Engineer: The target is a DUF4280 domain-containing protein from Clostridium.

Target sequence: MAMTYVVDGAKIKCSKAIGESTLKKSDEWNLELHDKKMLTVADNKPDENVVPFKMCTSSKNPKVKESGNNQAPCKPVILKKWAKGKTDVYLKGELALNSECILSCMYGGIIKIIDDGQSE

Starting nanobody, numbered sequentially rather than by an antibody scheme: EVQLVESGGGLVQPGGSLRLSCAASGFTSDDYIDSWVRQAPGKGLEWVSYISSSGGTINYADSVKGRFTISRDNSKNTLYLQMNSLRAEDTASYYCARTDLSSKGTIVWGQGTLVTVSS

Predicted complex (target, then binder):
């Protein structure tokens, strides 16, 4: 699959989560692709950039262990930038986010981009 | 003002042991995760271990299982990392971090303590 740049509204999936979620970029950001704000590998902040998934199922998540249902609301813990993409395009000093990038959650979830947000 | 302060780093020979401390102050939440994260020279951040505020959940990176132990002393509001059987590849700056689970997941970082494992 061809590599593409990722923009505001992209869809994501986590290997330890129920359901899909989305990526967001701040309203103040002005670097766009076809009128949609471009994301960078630094856009890894829960709520701000990474909309939490509905439920986490990771046994490494203390809230999942406590729940009695083997699931709990997603509150990701993200310590590192998006990785694994191969691009040399920089946006204000950070690599542009691409569809091959992945993001790791401390609870063992791997977050992947399933829709780059450019549709519509 | 919330603060995390690491201490206990230093130079140690391979096979040796070291105990890191992380003193927490100013935090009001009782629902959090404390973590140790390290950064080797010229490398990215690597998660090492974490412990939930209740102590009920503890996890380690595969690279340190069986050698490192995370613990917490509630009376001193202090997080520890006991590091045994140290190897050259454990050389790094070690940071503690607290993630507040009662809010938007805000992470507070310490300033780090250097551990050098060398003959």
């Amino acid at each position: 699959m061809a590599m593409t740049y990722v923009v505001d509204g992209a869809k994501i999936k986590c290997s330890k989560a129920i359901g899909e979620s989305t990526l967001k970029k701040s309203d103040e950001w002005n670097l766009e692709l076809h009128d949609k704000k471009m994301l960078t590998v630094a856009d890894n902040k829960p709520d701000e950039n990474v909309v939490p998934f509905k439920m986490c199922t990771s046994s490494k998540n203390p809230k999942v262990k406590e729940s009695g249902n083997n699931q709990a609301p997603c509150k990701p813990v993200i310590l590192k930038k998006w990785a694994k993409g191969k691009t040399d395009v920089y946006l204000k000093g950070e690599l542009a986010l691409n569809s091959e990038c992945i993001l790791s959650c401390m609870y063992g979830g791997i977050i992947k981009i399933i829709d780059d947000g450019q549709s519509e | 003002e919330v603060q995390l302060v690491e201490s206990g780093g230093g130079l140690v020979q391979p096979g040796g042991s070291l105990r890191l401390s992380c003193a927490a102050s100013g935090f009001t939440s009782d629902d959090y995760i404390d973590s140790w994260v390290r950064q080797a020279p010229g490398k990215g951040l690597e998660w090492v271990s974490y412990i939930s505020s209740s102590g009920g959940t503890i996890n380690y990176a595969d690279s340190v299982k069986g050698r490192f132990t995370i613990s917490r002393d509630n009376s001193k509001n202090t997080l520890y990392l006991q590091m045994n059987s140290l190897r050259a590849e454990d050389t790094a700056s070690y940071y503690c971090a607290r993630t507040d689970l009662s809010s938007k997941g805000t992470i507070v970082w310490g300033q780090g303590t250097l551990v050098t494992v060398s003959s």

Analyst: Every binding outcome and structure here comes from computation, not measurement.

Engineer: How would T57I/I107V change the binder's engagement with the target?

Analyst: It weakens predicted engagement, so the starting design stays. The binder's Thr57, in CDR2, rests against target Pro62 and Lys65, while its Ile107, in CDR3, only grazes target Ile78 and Leu79. The swaps remove a hydroxyl at 57 and shorten the side chain at 107. With no reliable pose for the variant, the cause is unclear.

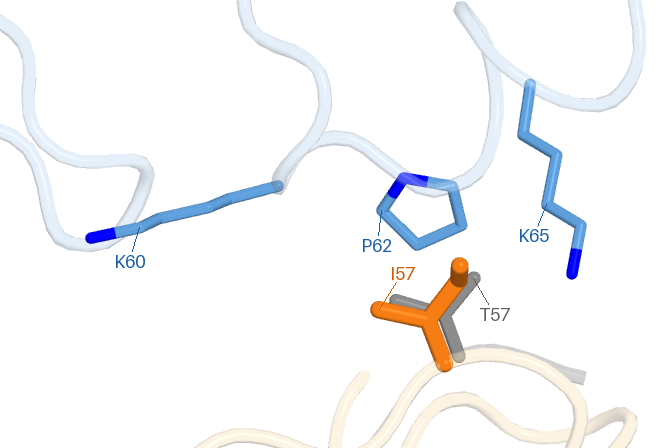
T57I near target Lys60, Pro62 and Lys65, with the old side chain gray, the new one orange and target residues blue. The close-ups each come from a single predicted structure, whose polar contacts are dashed; some don't hold up in repeat predictions, and the text doesn't count them.

Engineer: Does Y50M/T99M make it a weaker binder?

Analyst: Yes, it is predicted to be far weaker. Binder Tyr50 in CDR2 hydrogen-bonds to the target's Lys60 backbone and lies against Met106 and Tyr107. Binder Thr99 in CDR3 meets target Val77. Methionine has neither tyrosine's ring nor its hydroxyl, a plausible cost, but the variant cannot be placed confidently and either swap could be responsible.

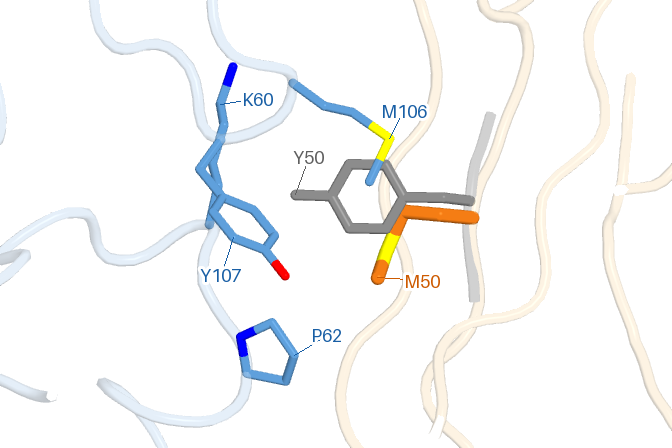
Y50M beside target Lys60, Pro62, Met106 and Tyr107.

Engineer: Does I33E make the binder stick better?

Analyst: No, it makes predicted binding much worse. The binder's Ile33, in CDR1, nestles against target Pro62, Met106 and Tyr107, a largely nonpolar patch. No convincing pose emerges with glutamate. Burying a carboxylate there probably strips away its water without supplying a partner for the charge.

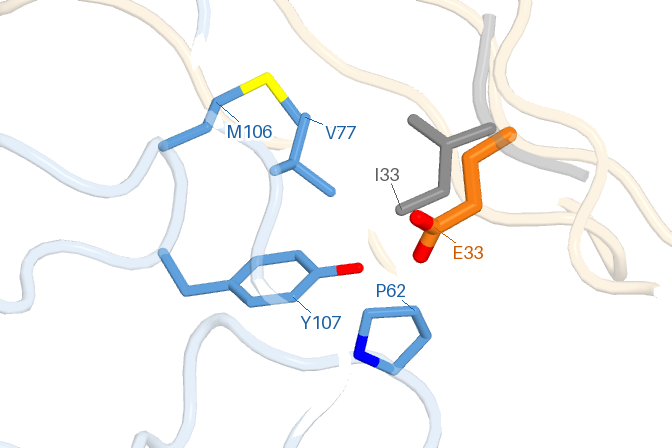
I33E laid onto the earlier pose, with target Pro62, Val77, Met106 and Tyr107.

Engineer: What is the expected outcome of S54G/T99E relative to the best design so far?

Analyst: Binding is likely to be severely impaired. Binder Ser54 in CDR2 only brushes target Glu66, while binder Thr99 sits against target Val77. Glycine could loosen CDR2, and glutamate could bring charge against a hydrophobic side chain. Both are inferences, since this design has no dependable pose.

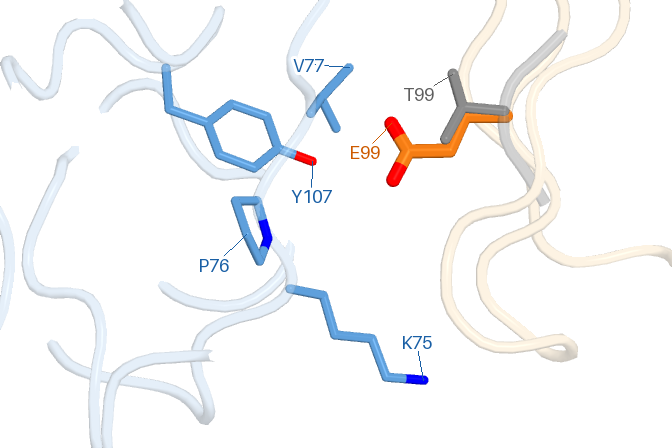
T99E laid onto the earlier pose, with target Lys75, Pro76, Val77 and Tyr107.

Engineer: Where does T57A/L101F land relative to the best design so far?

Analyst: Above it in the predictions, and both swaps are carried forward. In CDR3, binder Leu101 makes a backbone hydrogen bond to target Lys75, whereas Phe101 lies against Lys75 and Val77. The ring may suit the valine and the lysine's hydrocarbon stem. The smaller Ala57 keeps target Pro62 but gives up Lys65.

Elsewhere, binder Asp31 gains a salt bridge to target Lys75, and binder Val37 and Lys104 reach target Leu79 and Asp47, respectively. Binder Gly56 loses its backbone bond to target Lys65, and binder Asn59 eases off target Lys60. Neither swap can take sole credit.

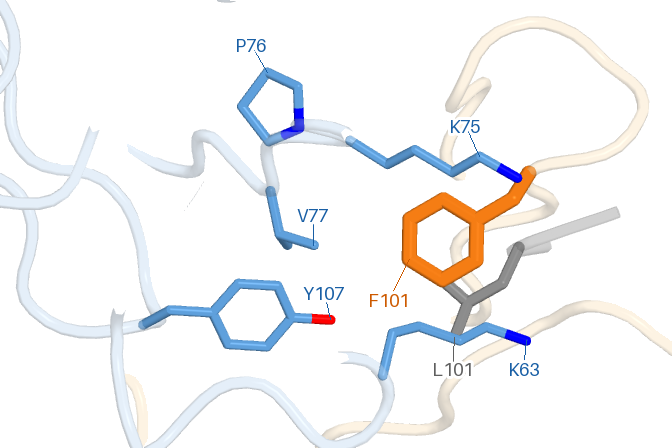
L101F among target Lys63, Lys75, Pro76, Val77 and Tyr107.

Engineer: If the binder carried S35R/N59Q, would its binding get stronger?

Analyst: No, it is expected to weaken sharply. Binder Ser35 in CDR1 and Asn59 in CDR2 make only glancing contact with target Met106 and Lys60, respectively. Light contact need not mean spare room: arginine may be too large and too charged for that nonpolar neighborhood. The variant's pose is uncertain, and the longer glutamine could also contribute.

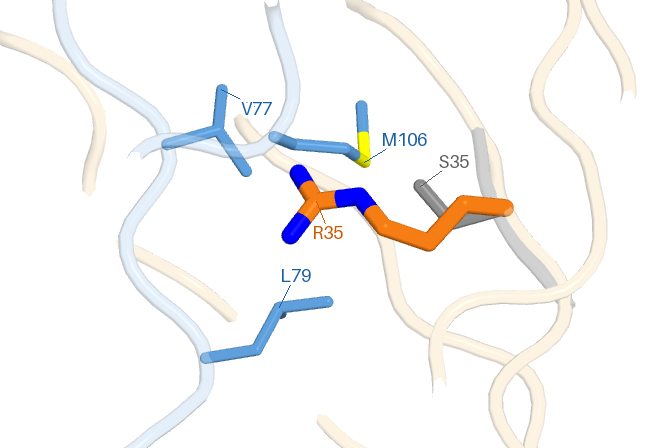
S35R laid onto the earlier pose, with target Val77, Leu79 and Met106.

Engineer: How would D31N change engagement?

Analyst: It greatly weakens predicted engagement. The binder's Asp31, in CDR1, forms salt bridges with target Lys63 and Lys75. Asparagine is nearly the same size but neutral, and with it the binder finds no reliable pose. Because the swap comes alone, it points to the negative charge as the important feature.

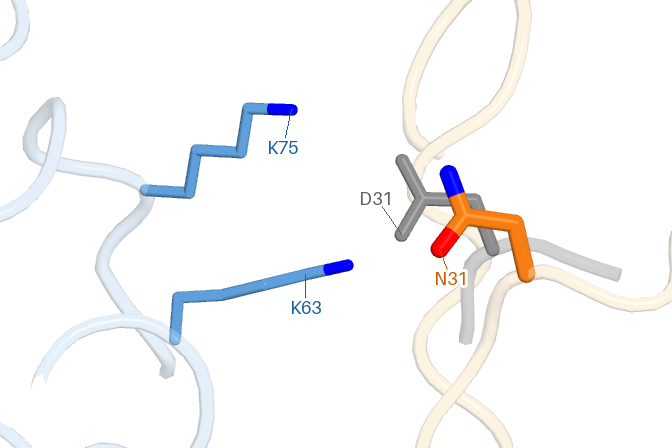
D31N laid onto the earlier pose, with target Lys63 and Lys75.

Engineer: Does D31N/F101L make this a weaker binder?

Analyst: Yes, far weaker in the prediction. It removes the charge that pairs with target Lys63 and Lys75, along with the ring lying against Lys75 and Val77, and leaves no trustworthy pose. D31N is already very damaging alone, so this says little about returning to leucine at 101.

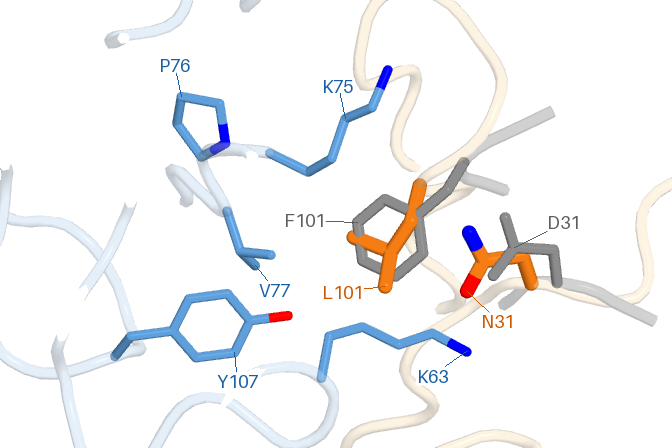
D31N/F101L near target Lys63, Lys75, Pro76, Val77 and Tyr107.

Engineer: Does I107T make the binder stick better?

Analyst: Yes, it improves predicted binding and joins T57A/L101F in the best design so far. Binder Ile107 only skims target Ile78 and Leu79, but Thr107 settles against Leu79, while binder Val37 loses its contact with that leucine. Threonine keeps the branched shape in a smaller, more polar form, which may fit more easily. The exchange of contacts alone does not fully explain the gain.

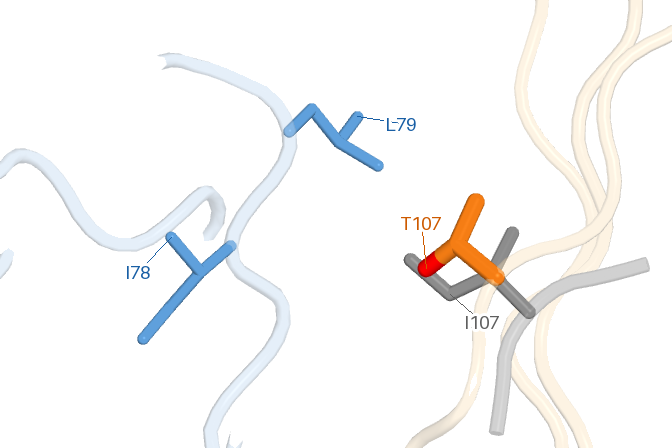
I107T beside target Ile78 and Leu79.

Engineer: What is the expected outcome of F101S/T107V?

Analyst: Binding is likely to fall far short of the best design so far. Serine removes the binder's aromatic surface against target Lys75 and Val77. Valine keeps the shape of binder Thr107, next to target Leu79, but replaces its hydroxyl with a methyl. Losing the ring is the larger chemical change, though the effects cannot be separated and the pose is unresolved.

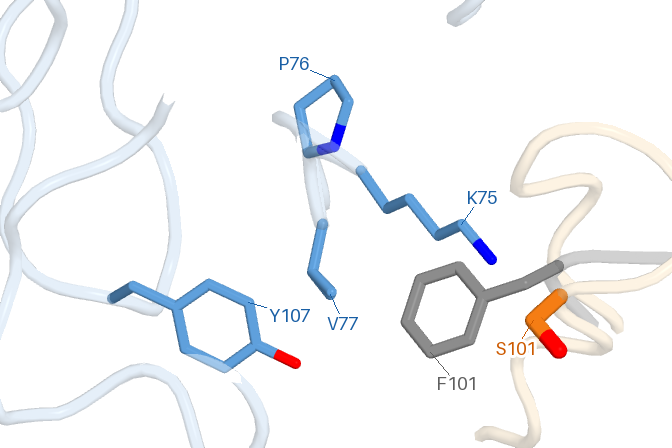
F101S laid onto the earlier pose, with target Lys75, Pro76, Val77 and Tyr107.

Engineer: Where does I33Y land relative to the best design so far?

Analyst: Far below it, by prediction. Binder Ile33 at this stage touches target Val77, Met106 and Tyr107, and tyrosine yields no credible placement. Since glutamate also fares badly, charge is probably not the only constraint. The site seems to need a compact nonpolar shape, which a long ring with a hydroxyl does not offer.

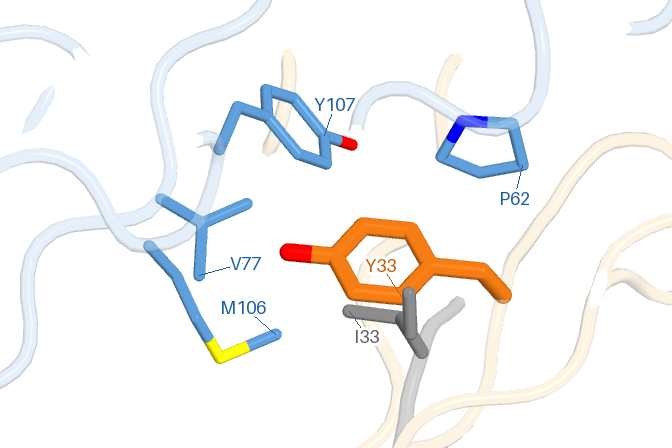
I33Y among target Pro62, Val77, Met106 and Tyr107.

Engineer: If the binder carried A57W/F101Y, would its binding get stronger?

Analyst: Yes, it is predicted to get stronger, and both swaps are kept alongside I107T. Where binder Ala57 reaches only target Pro62, Trp57 spreads across Pro62, Lys65 and Glu66 on a target helix. Binder Tyr101 lies against target Lys63 and Lys75, in place of phenylalanine's Lys75 and Val77. Broad rings can cover proline and lysine stems, which may explain the benefit, though neither swap is isolated.

The pose also shifts. Binder framework residues Val37 and Leu45 gain contact with target Leu79, and binder Ile33 picks up target Lys63 while leaving Met106. Binder Asp31 loses its bridge to target Lys75, and binder Thr99 leaves target Val77.

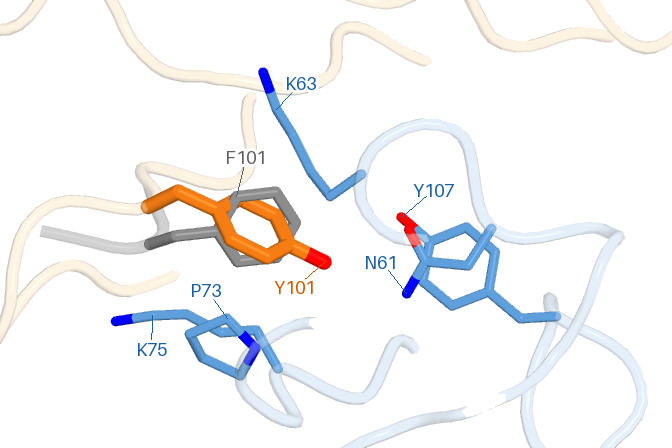
F101Y with the old binder laid onto the new pose, near target Asn61, Lys63, Pro73, Lys75 and Tyr107.

Engineer: Does I33L/Y101D make it a weaker binder?

Analyst: Yes, much weaker as modelled. Binder Ile33 now fits against target Pro62, Lys63 and Tyr107, and leucine moves the side chain's branch point. Aspartate at 101 might seem suited to target Lys63 and Lys75, but it sacrifices the ring that lies against them. No firm pose emerges, and either change could be the cause.

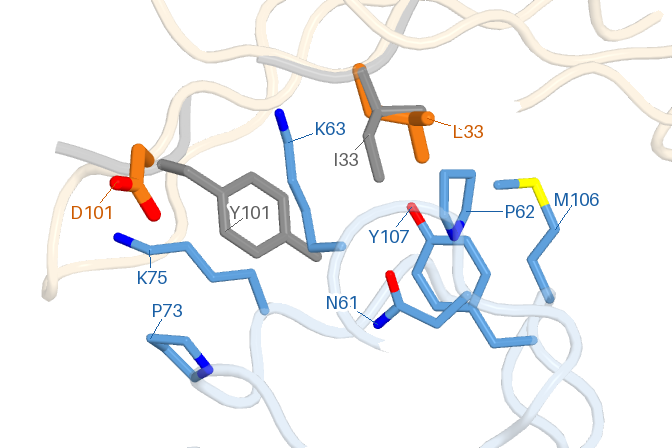
I33L/Y101D laid onto the earlier pose, with target residues including Pro62, Lys63, Lys75 and Tyr107.

Engineer: Does S52T/S54N make the binder stick better?

Analyst: No, it makes predicted binding worse. Both CDR2 serines hydrogen-bond to target Glu66 in the best design so far. Thr52 instead leans on target Pro62, and Asn54 hardly reaches Glu66, which now lies near the like charge of binder Asp31. Binder Ile33 and Trp47 also lose target Tyr107 and Leu79, respectively, and binder Leu45 loses its backbone bond to target Lys80. The larger side chains apparently cannot reproduce the serines' bonding geometry.

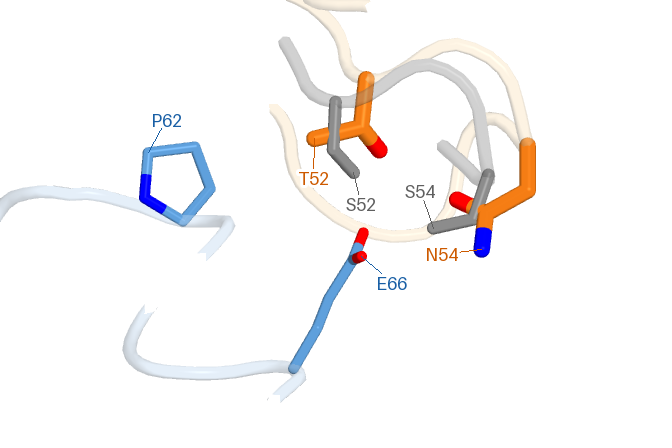
S52T/S54N beside target Pro62 and Glu66.

Engineer: What is the expected outcome of I33W/S102V?

Analyst: Binding is likely to be heavily impaired. Tryptophan probably crowds the space that binder Ile33 fills against target Pro62, Lys63 and Tyr107. Binder Ser102, in CDR3, makes a backbone hydrogen bond to target Lys75, which a branched valine might disturb by reshaping the loop. There is no reliable pose to check either idea against.

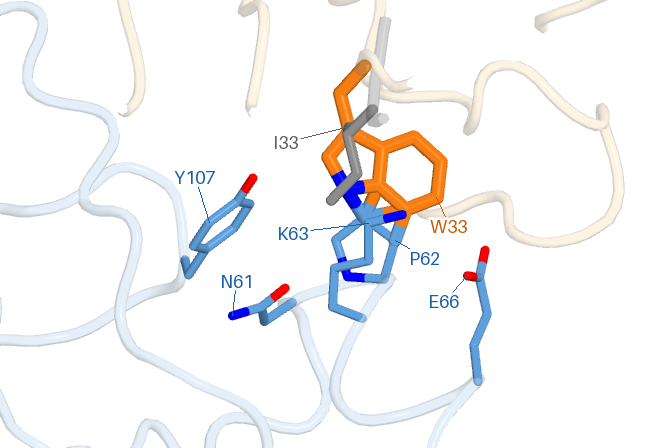
I33W among target Asn61, Pro62, Lys63, Glu66 and Tyr107.

Engineer: Where does I33L/S103K land relative to the best design so far?

Analyst: Far below it in predicted binding. Leucine again alters the shape facing target Pro62, Lys63 and Tyr107. Binder Ser103 in CDR3 only grazes target Lys75, and a lysine there could repel it. The variant's placement is uncertain. Two poor designs with Leu33 suggest that isoleucine's branching matters, but each carries another swap.

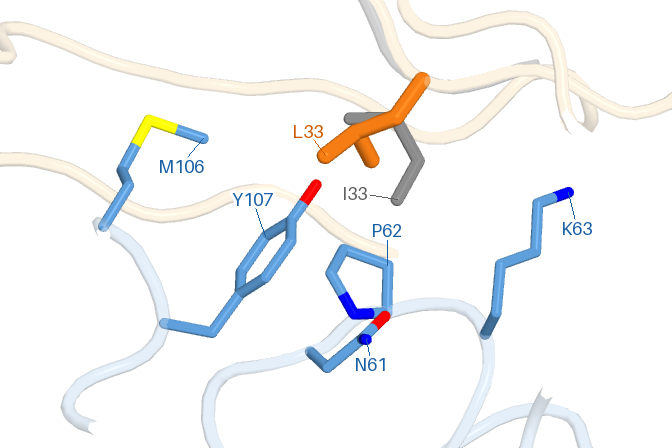
I33L laid onto the earlier pose, with target Asn61, Pro62, Lys63, Met106 and Tyr107.

Engineer: If the binder carried S102A, would its binding get stronger?

Analyst: No, it is expected to weaken instead. Binder Ser102's backbone bond to target Lys75 disappears, and Ala102 holds no consistent contact. Binder Ser103 takes up a backbone bond to that lysine, and binder Thr106 meets target Asp47. Alanine has the same backbone as serine, so the hydroxyl probably acts indirectly, by helping to set the shape of CDR3.

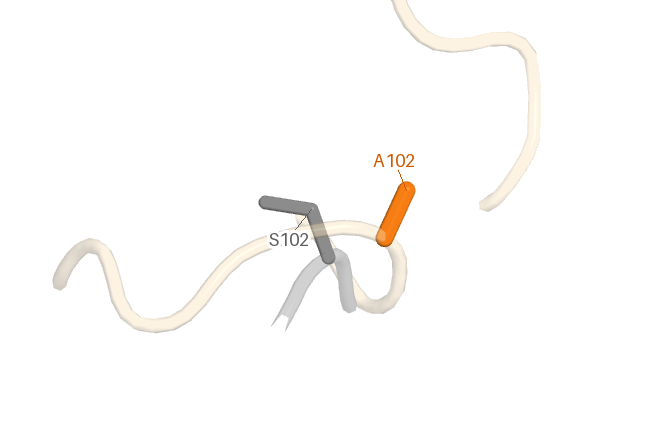
S102A, with no target residue close enough to be drawn.

Engineer: How would I33W/S102Q change engagement?

Analyst: It weakens predicted engagement drastically. Tryptophan again brings bulk toward target Pro62, Lys63 and Tyr107, while glutamine replaces the binder serine whose backbone bonds to target Lys75. No dependable pose results. Crowding at 33 would fit the tyrosine result, but S102A suggests that losing the serine carries its own cost.

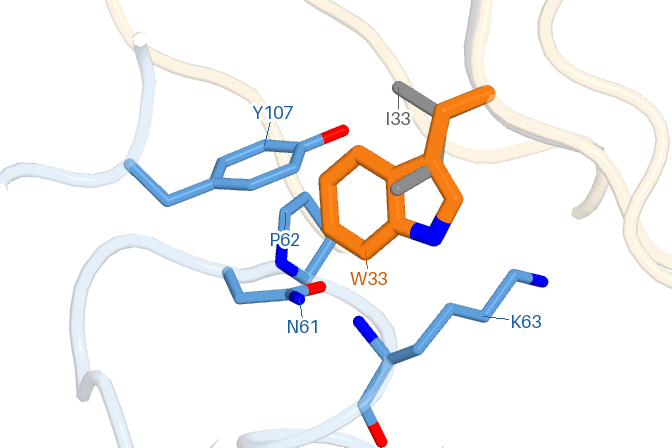
I33W laid onto the earlier pose, with target Asn61, Pro62, Lys63 and Tyr107.

Engineer: Does I33E/Y101L make it a weaker binder?

Analyst: Yes, it is computed to be far weaker. Glutamate replaces binder Ile33's nonpolar contact with target Pro62, Lys63 and Tyr107, and leucine removes the ring against target Lys63 and Lys75. The variant cannot be placed reliably. This agrees with I33E alone, even with a lysine nearby, though Y101L may add to the loss.

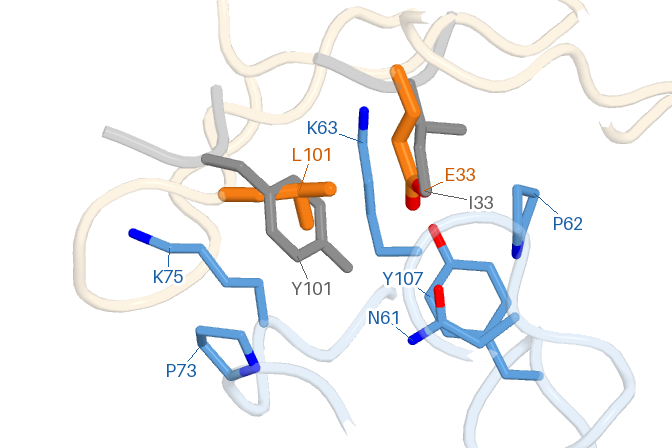
I33E/Y101L laid onto the earlier pose, with target residues including Pro62, Lys63, Lys75 and Tyr107.

Engineer: Which design is best overall?

Analyst: The one carrying T57W/L101Y/I107T relative to the start. Its predicted binding is far better than the starting design's, and its interface is modelled with confidence.

Final sequence: EVQLVESGGGLVQPGGSLRLSCAASGFTSDDYIDSWVRQAPGKGLEWVSYISSSGGWINYADSVKGRFTISRDNSKNTLYLQMNSLRAEDTASYYCARTDYSSKGTTVWGQGTLVTVSS

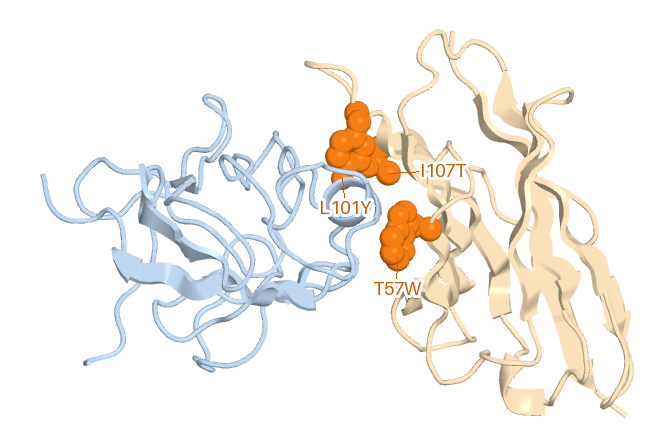
The whole final complex, with the target pale blue, the binder pale orange and the T57W/L101Y/I107T side chains as orange spheres.

Engineer: What does this target want from a binder?

Analyst: In CDR1, the predictions favor a negative charge at 31 to pair with target Lys63, and isoleucine at 33 against target Pro62, Lys63 and Tyr107. Single swaps support both preferences.

In CDR2, they favor small hydroxyl side chains at 52 and 54 to bond with target Glu66, and tryptophan at 57 across the helix. Binder Tyr50 links the target's Lys60 backbone with the patch formed by Pro62, Met106 and Tyr107. In CDR3, they favor an aromatic ring at 101 against the target's lysines. The evidence for all of these comes from paired swaps.

Single swaps also favor serine at 102, where CDR3 holds target Lys75 through backbone hydrogen bonds, and threonine over isoleucine at 107. The binder's framework residues Val37, Leu45, Trp47 and Trp109 give target Leu79 a hydrophobic seat, though no swap tests them.

The predictions disfavor neutralizing 31, putting charge or a large ring at 33, and removing the hydroxyl at 102. With less certainty about the individual swap, they also argue against losing the rings at 50 and 101 or enlarging the small residues at 35, 52, 54 and 99.